User: The target is a bacterial HPt domain-containing protein, and the site is a mostly helical surface rich in arginine. The binder is a nanobody.

Target sequence: MTIRECYDAMGGNYADVEGRLRTEERIKKFVLRVLNDSSYELLCKSIEDRNMPEAFRAAHTIKGICQNLSLDRLYESSNNLAELLRNKEDYSADLEPVLEKVKEDYQVTIDCIKQLD

Starting nanobody: EVQLVESGGGLVQAGGSLRLFCAASGFNMNNYIIAWLRQAPGKRREWVADILGDGSAAYADSVKDRFTISRDNAKNTVSLQMNSLKPEDTAIYFCARKYLFSGDYGVPVSKEYDYWGQGTQVTVSS

This is the structural model for those sequences.
Amino acid sequence: MTIRECYDAMGGNYADVEGRLRTEERIKKFVLRVLNDSSYELLCKSIEDRNMPEAFRAAHTIKGICQNLSLDRLYESSNNLAELLRNKEDYSADLEPVLEKVKEDYQVTIDCIKQLD
Amino acid sequence: EVQLVESGGGLVQAGGSLRLFCAASGFNMNNYIIAWLRQAPGKRREWVADILGDGSAAYADSVKDRFTISRDNAKNTVSLQMNSLKPEDTAIYFCARKYLFSGDYGVPVSKEYDYWGQGTQVTVSS
Repeated sequence: MTIRECYDAMGGNYADVEGRLRTEERIKKFVLRVLNDSSYELLCKSIEDRNMPEAFRAAHTIKGICQNLSLDRLYESSNNLAELLRNKEDYSADLEPVLEKVKEDYQVTIDCIKQLD
Repeated sequence: EVQLVESGGGLVQAGGSLRLFCAASGFNMNNYIIAWLRQAPGKRREWVADILGDGSAAYADSVKDRFTISRDNAKNTVSLQMNSLKPEDTAIYFCARKYLFSGDYGVPVSKEYDYWGQGTQVTVSS
């Protein structure tokens, strides 16, 4: 799978990230680093542990990564979750549909990146 | 205080060479894309080349194979070696920085340059 095909499949904006990073080599290098980022695991664990401040930081980190790499699909869901969690101290079941969207978008993103040549 | 100071500009005959320097201070260059841009009289500022903290370089098509961007970590400088200069290379050359994704706590990458040097004039005579 080419990096352009990968961006299409994961709902990213390749033209936007190319304007920022200039070369396919750079874009591919930074996108592959997402596979080694621990923020998603931290998000899931933090919500399981009801550590809502930690969950916010993790969601905010995922959002930032997506913003930097123009991963628009995962950006939208992680931003929605981050805003829901902002300044929250306690768990609320209202977060679960929003978290589920993040999990779905993250899985699509990771599966696409793993198929890069 | 953040500073970018360009030097090395001047007058040179077509086919000649110049080396520009950008001295950086007040920030960690590894967290930024450092770029050279130029503005010819009556034209819009255009991107020429840039370099990442790991040394990865990229060039505009118009200068590829003639210009080389490099960094010197000991001197905290970025340089632009300009060979085979043409009259159309005449411009004010600016050093600028753009925040590069750090990976720490999701700091957003800037789409715009947030600091510019004062520029250095390059004039290429025919």

How do they meet?

Advisor: Every structure and outcome here comes from a computed model of the interface, with nothing measured. Numbering runs sequentially along each chain, without an antibody scheme.

In the binder's CDR2, Asp50 forms salt bridges with target Arg22 and Arg26, and Asp54 with target Lys29. CDR3 reaches target residues including Arg20, Phe30 and Asn68. Each round alters the incumbent, the best design so far.

User: Binder Ser56 hydrogen-bonds to target Arg26, and binder Val107's backbone to target Asn68. Is S56D with V107I expected to enhance or reduce affinity?

Advisor: It is expected to reduce it, so the starting design stays. Asp56 gains salt bridges to target Arg26 and Lys29, and Ile107 meets target Leu69, but the pose shifts. These favorable-looking contacts don't explain the decline.

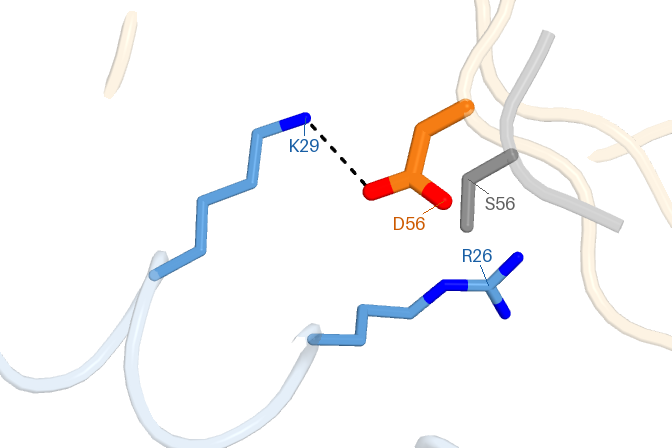
S56D beside target Arg26 and Lys29, with the old side chain gray, the new one orange and target residues blue. These views use one predicted model apiece and draw its polar contacts as dashes; a bond that most other predictions lack is treated as absent in the text.

User: Binder Leu52 rests against target Arg26 and Phe30, near Ser56's hydrogen bonds. Does L52V with S56Y lose or gain affinity?

Advisor: It loses a great deal of predicted affinity and is dropped. No reliable pose emerges, so there are no new contacts to interpret, and neither substitution can be blamed alone.

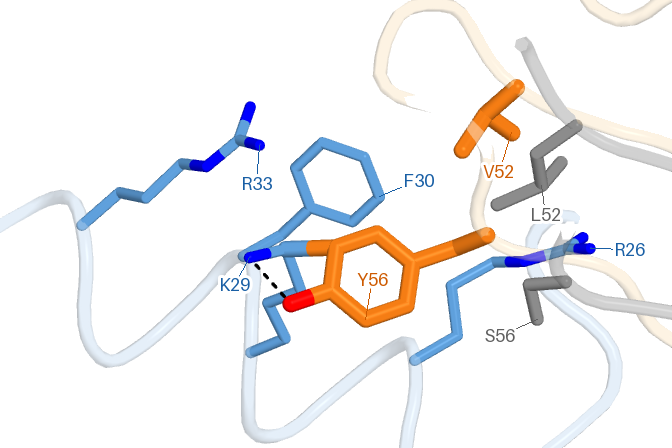
L52V and S56Y with target Arg26, Lys29, Phe30 and Arg33.

User: Binder Ala58 sits against target Arg22. Does A58L improve binding?

Advisor: No, the prediction is a regression, so alanine stays. Leucine contacts target Arg22, Thr23 and Arg26, but binder Ser56 loses a hydrogen bond to that Arg26. The extra bulk may disturb the polar contacts nearby.

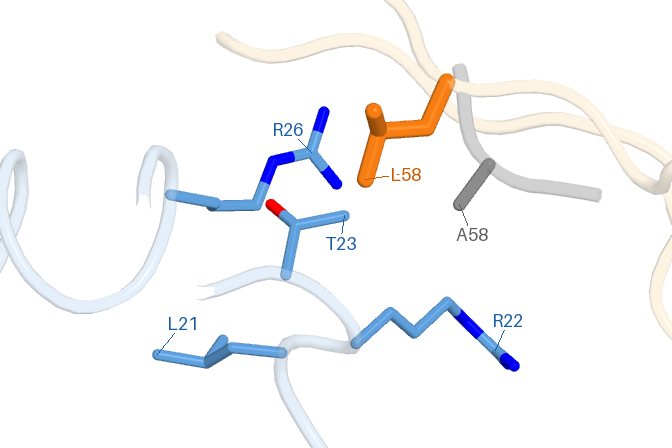
A58L among target Leu21, Arg22, Thr23 and Arg26.

User: In CDR3, Val107's backbone bonds to target Asn68, and Pro108 lies against target Gln67. Briefly: V107I plus P108I, and binding?

Advisor: Modelled binding improves, making this the incumbent. The pose shifts: Ile107 keeps the bond and packs against target Phe30 and Leu69, while Ile108 only grazes Asn68. Binder Lys98 and Ser102 gain hydrogen bonds to the target's Arg20 backbone and Arg33, respectively, and binder Phe101 leaves Asn68. Removing proline may let the loop settle onto the hydrophobic patch, though neither substitution is tested alone.

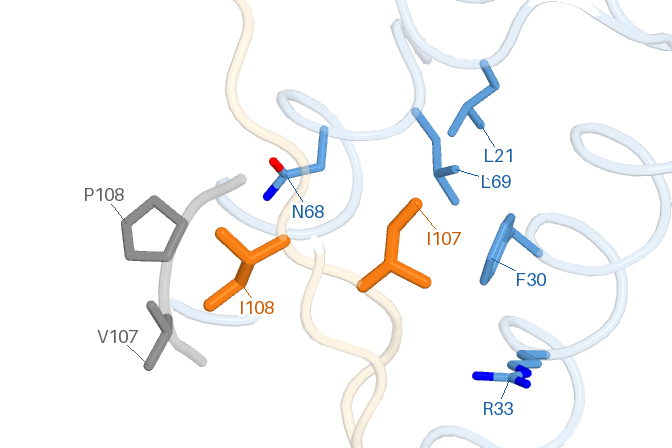
V107I and P108I near target Phe30, Asn68 and Leu69, with the old binder laid onto the new pose.

User: Binder Ala57 just brushes target Arg26, and Ile107 covers that patch. Should A57P with I107L be considered a downgrade?

Advisor: No, it is predicted to be essentially a lateral move, and the incumbent stays. Pro57 skims target Thr23 and Arg26, while Leu107 reproduces isoleucine's contacts. Either hydrophobic side chain seems to fit in this setting.

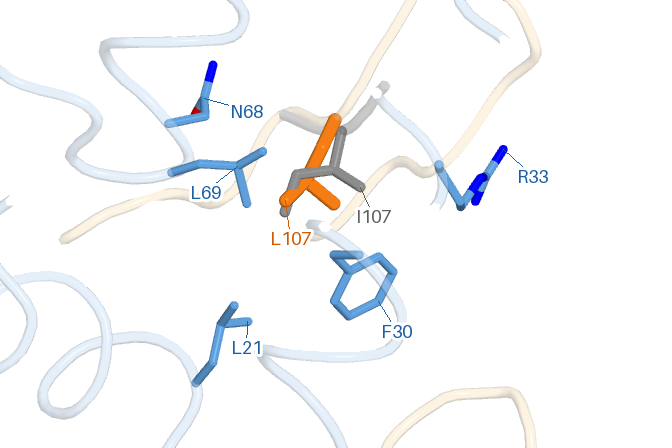
I107L beside target Leu21, Phe30, Asn68 and Leu69.

User: Binder Val109 touches target Arg20 and Asn68, bonding to the latter through its backbone. Is V109Y expected to be affinity-enhancing or affinity-reducing?

Advisor: Expected to be reducing, so valine stays. Tyrosine touches both residues and hydrogen-bonds to Arg20, but the backbone bond to Asn68 disappears. Accommodating the ring probably pulls the main chain out of position.

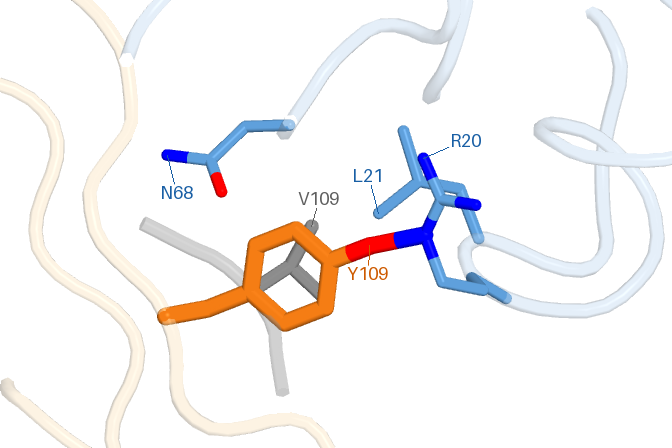
V109Y with target Arg20, Leu21 and Asn68.

User: Binder Lys98 bonds to the backbone of target Arg20, close to the target's positive Arg22. Does K98R lose or gain affinity?

Advisor: It gains predicted affinity and is carried forward. Arg98 keeps the bond and also packs against Arg20, although the like charge remains nearby. Its broad, flat guanidinium group probably offers more contact surface than lysine's amine.

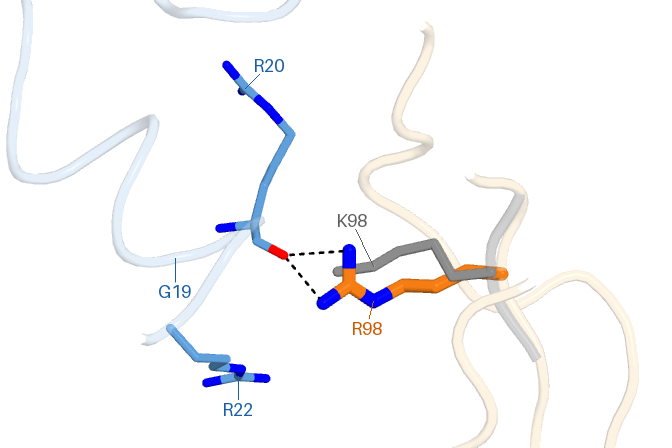
K98R beside target Gly19, Arg20 and Arg22.

User: Binder Asp104 makes only glancing contact with target Asp37. Does D104S represent an improvement?

Advisor: No, computed binding is neither better nor worse, and aspartate stays. Ser104 forms a backbone-to-backbone bond with target Ser38, and binder Tyr105 meets target Ser38 and Ser39. However, binder Ile107 loses its Phe30 contact and Asn68 bond, so gains and losses may cancel.

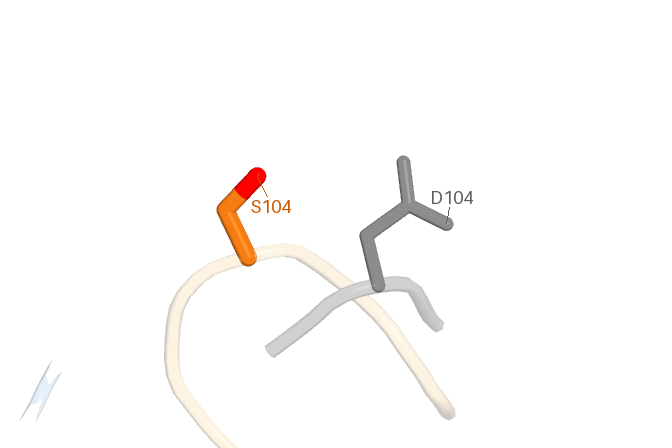
D104S, with no target residue close enough to be drawn.

User: Binder Leu100 has no consistent target contact in the incumbent. Briefly: L100F and binding?

Advisor: No predicted effect, so it isn't kept. Phe100 reaches target Phe30 and binder Ile107 adds target Leu21, but binder Ser102 loses Phe30. This looks like one contact traded for another.

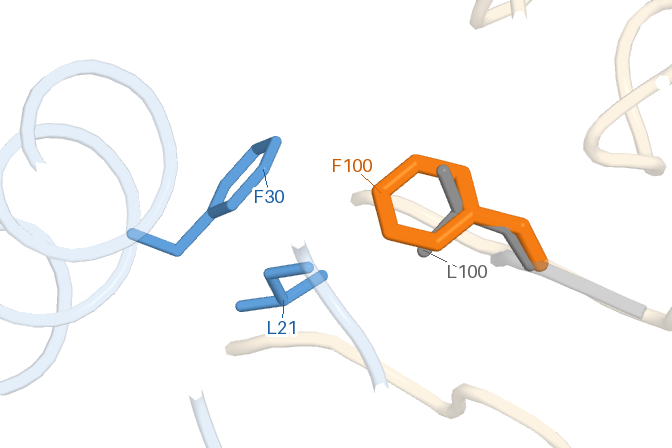
L100F near target Leu21 and Phe30.

User: Binder Ser56 bonds to target Arg26, while binder Ser102 touches target Phe30 and bonds to Arg33. Is S56D with S102V a downgrade?

Advisor: No, it is modelled as a sideways move, leaving the incumbent in place. Asp56 forms salt bridges with target Arg26 and Lys29, and Val102 rests on Phe30 and Arg33. Binder Ala58 and Val109 lose packing against target Arg22 and Asn68, respectively, perhaps offsetting those gains.

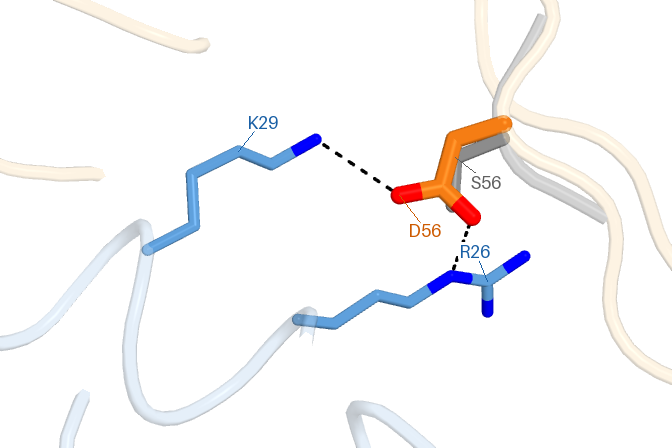
S56D with target Arg26 and Lys29.

User: Binder Ile107 covers target Phe30 and Leu69, and Val109 contacts target Arg20 and Asn68. Is I107V with V109A expected to enhance or reduce affinity?

Advisor: It is expected to reduce it, so both are discarded. Val107 no longer reaches Leu69, and Ala109 loses the Asn68 bond, merely brushing target Arg20 and Leu21. The smaller side chains probably leave this surface underfilled.

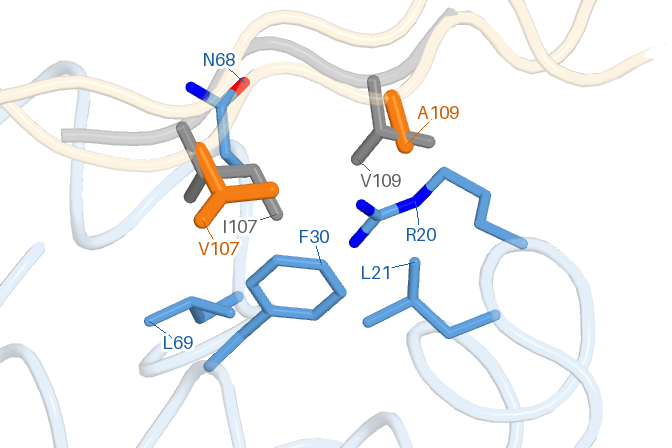
I107V and V109A with target Arg20, Leu21, Phe30, Asn68 and Leu69.

User: Binder Arg98 and Val109 both touch target Arg20, and hydrogen-bond to its backbone and to target Asn68, respectively. Does R98W with V109Y lose or gain affinity?

Advisor: It loses heavily in the prediction and is set aside. The pose shifts, with Trp98 lying against target Arg20 and Leu21 without the hydrogen bond, and Tyr109 hardly reaching the target. Binder Ile107 also loses its Phe30 contact and Asn68 bond. Two large rings may be more than the loop can seat.

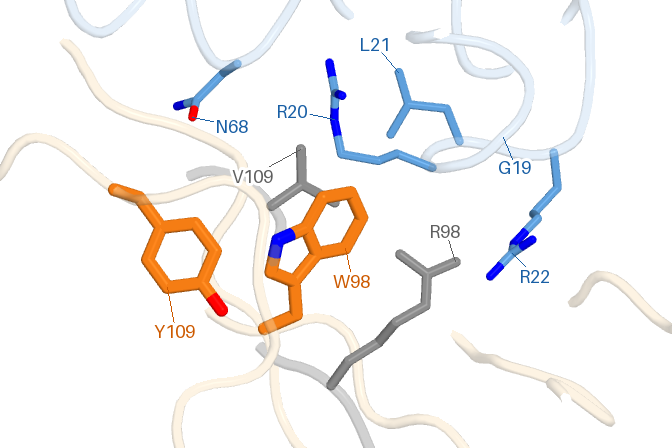
R98W and V109Y near target Arg20, Leu21, Arg22 and Asn68.

User: Binder Ile107 contacts target Phe30, Leu69 and Asn68, while Ile108 only skims Asn68. Does I107L with I108G improve binding?

Advisor: No, it is a large predicted regression, and both isoleucines stay. Leu107 moves to target Arg33 and Val34, Gly108 makes only faint contacts, and binder Arg98 and Ser102 lose their hydrogen bonds. Since leucine is tolerated alongside A57P, glycine's flexibility is the likelier cause, though it isn't isolated.

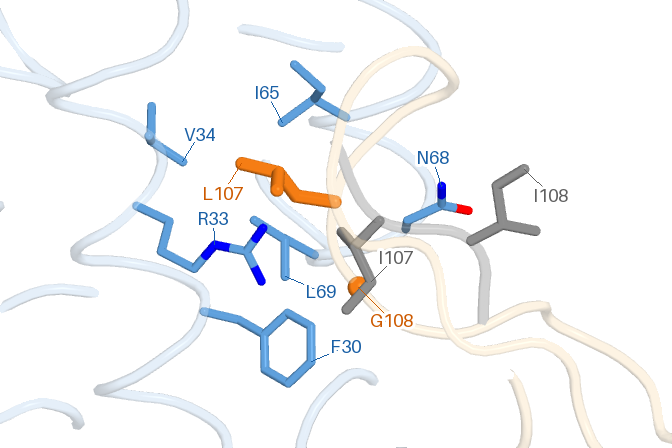
I107L and I108G with target Phe30, Arg33, Val34, Asn68 and Leu69.

User: Binder Asp50 pairs with target Arg22 and Arg26, and binder Tyr105 grazes target Asp37 and Thr61. Briefly: D50Q plus Y105W, and binding?

Advisor: Modelled binding is severely impaired, so the incumbent stands. The nanobody adopts a different pose, with Gln50 hydrogen-bonding to target His60 and Thr61, and Trp105 brushing target Ser38. Losing the charge that holds two arginines is a plausible cause, but tryptophan may contribute.

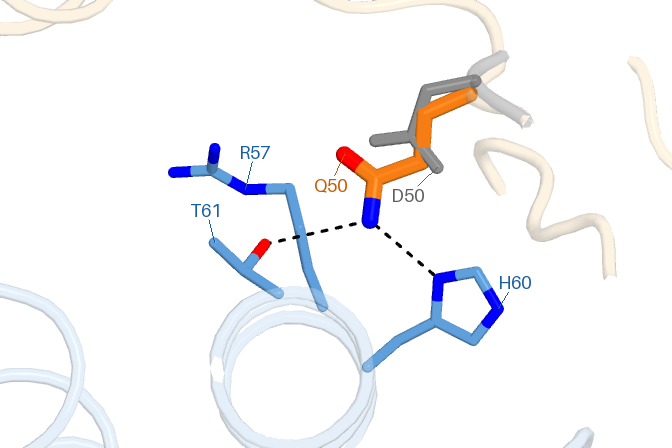
D50Q near target Arg57, His60 and Thr61, with the old binder laid onto the new pose.

User: Binder Ser102 touches target Phe30 and bonds to Arg33, while Tyr105 has those same faint contacts. Should S102V with Y105G be considered a downgrade?

Advisor: No, it is a predicted upgrade, and both are kept. Val102 packs against Phe30 and Arg33, while Gly105 lightly touches target Arg33, Asp37 and their neighbors. Binder Ile107 gains target Leu21, though Val109 loses its packing on target Arg20. Valine may suit the aromatic surface, with glycine letting the loop settle. S102V brings no net gain alongside S56D, so the credit belongs to the pair.

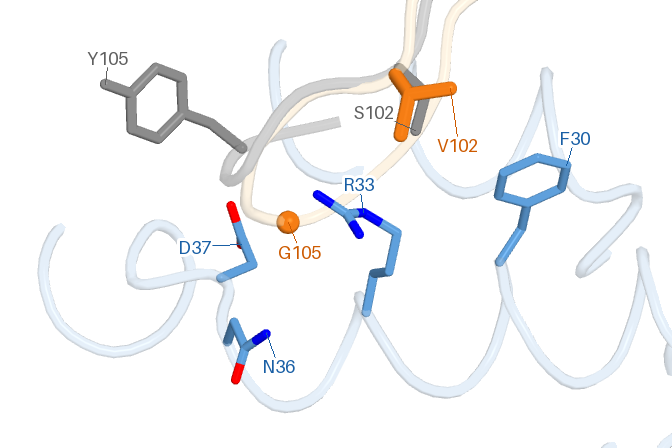
S102V and Y105G with target Phe30, Arg33, Asn36 and Asp37.

User: Which design is best overall?

Advisor: The one carrying K98R, S102V, Y105G, V107I and P108I, all in CDR3. It is predicted to bind far better than the start, with a confidently modelled interface.

Final nanobody: EVQLVESGGGLVQAGGSLRLFCAASGFNMNNYIIAWLRQAPGKRREWVADILGDGSAAYADSVKDRFTISRDNAKNTVSLQMNSLKPEDTAIYFCARRYLFVGDGGIIVSKEYDYWGQGTQVTVSS

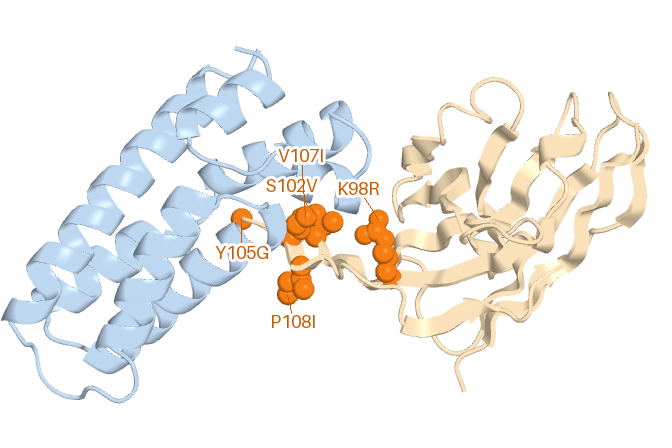
The whole final complex, with the target pale blue, the binder pale orange and side chains that differ from the start as orange spheres.

User: What does this target want from a binder?

Advisor: The predictions favor acidic binder residues at 50 and 54, facing target Arg22, Arg26 and Lys29, supported by binder Trp47, Leu52 and small side chains at 56 and 58. In CDR3, they favor arginine at 98 against target Arg20, and aliphatic side chains at 102 and 107 around target Phe30. Binder Ile107 and Val109 supply backbone bonds to target Asn68.

They disfavor leucine at 58 and tyrosine at 109. From paired substitutions, they also argue against neutralizing 50, shrinking 107 and 109 together, or placing glycine at 108, although glycine suits 105 alongside Val102. Added contacts tend to bring no predicted benefit when they cost existing hydrogen bonds to target Arg26 or Asn68.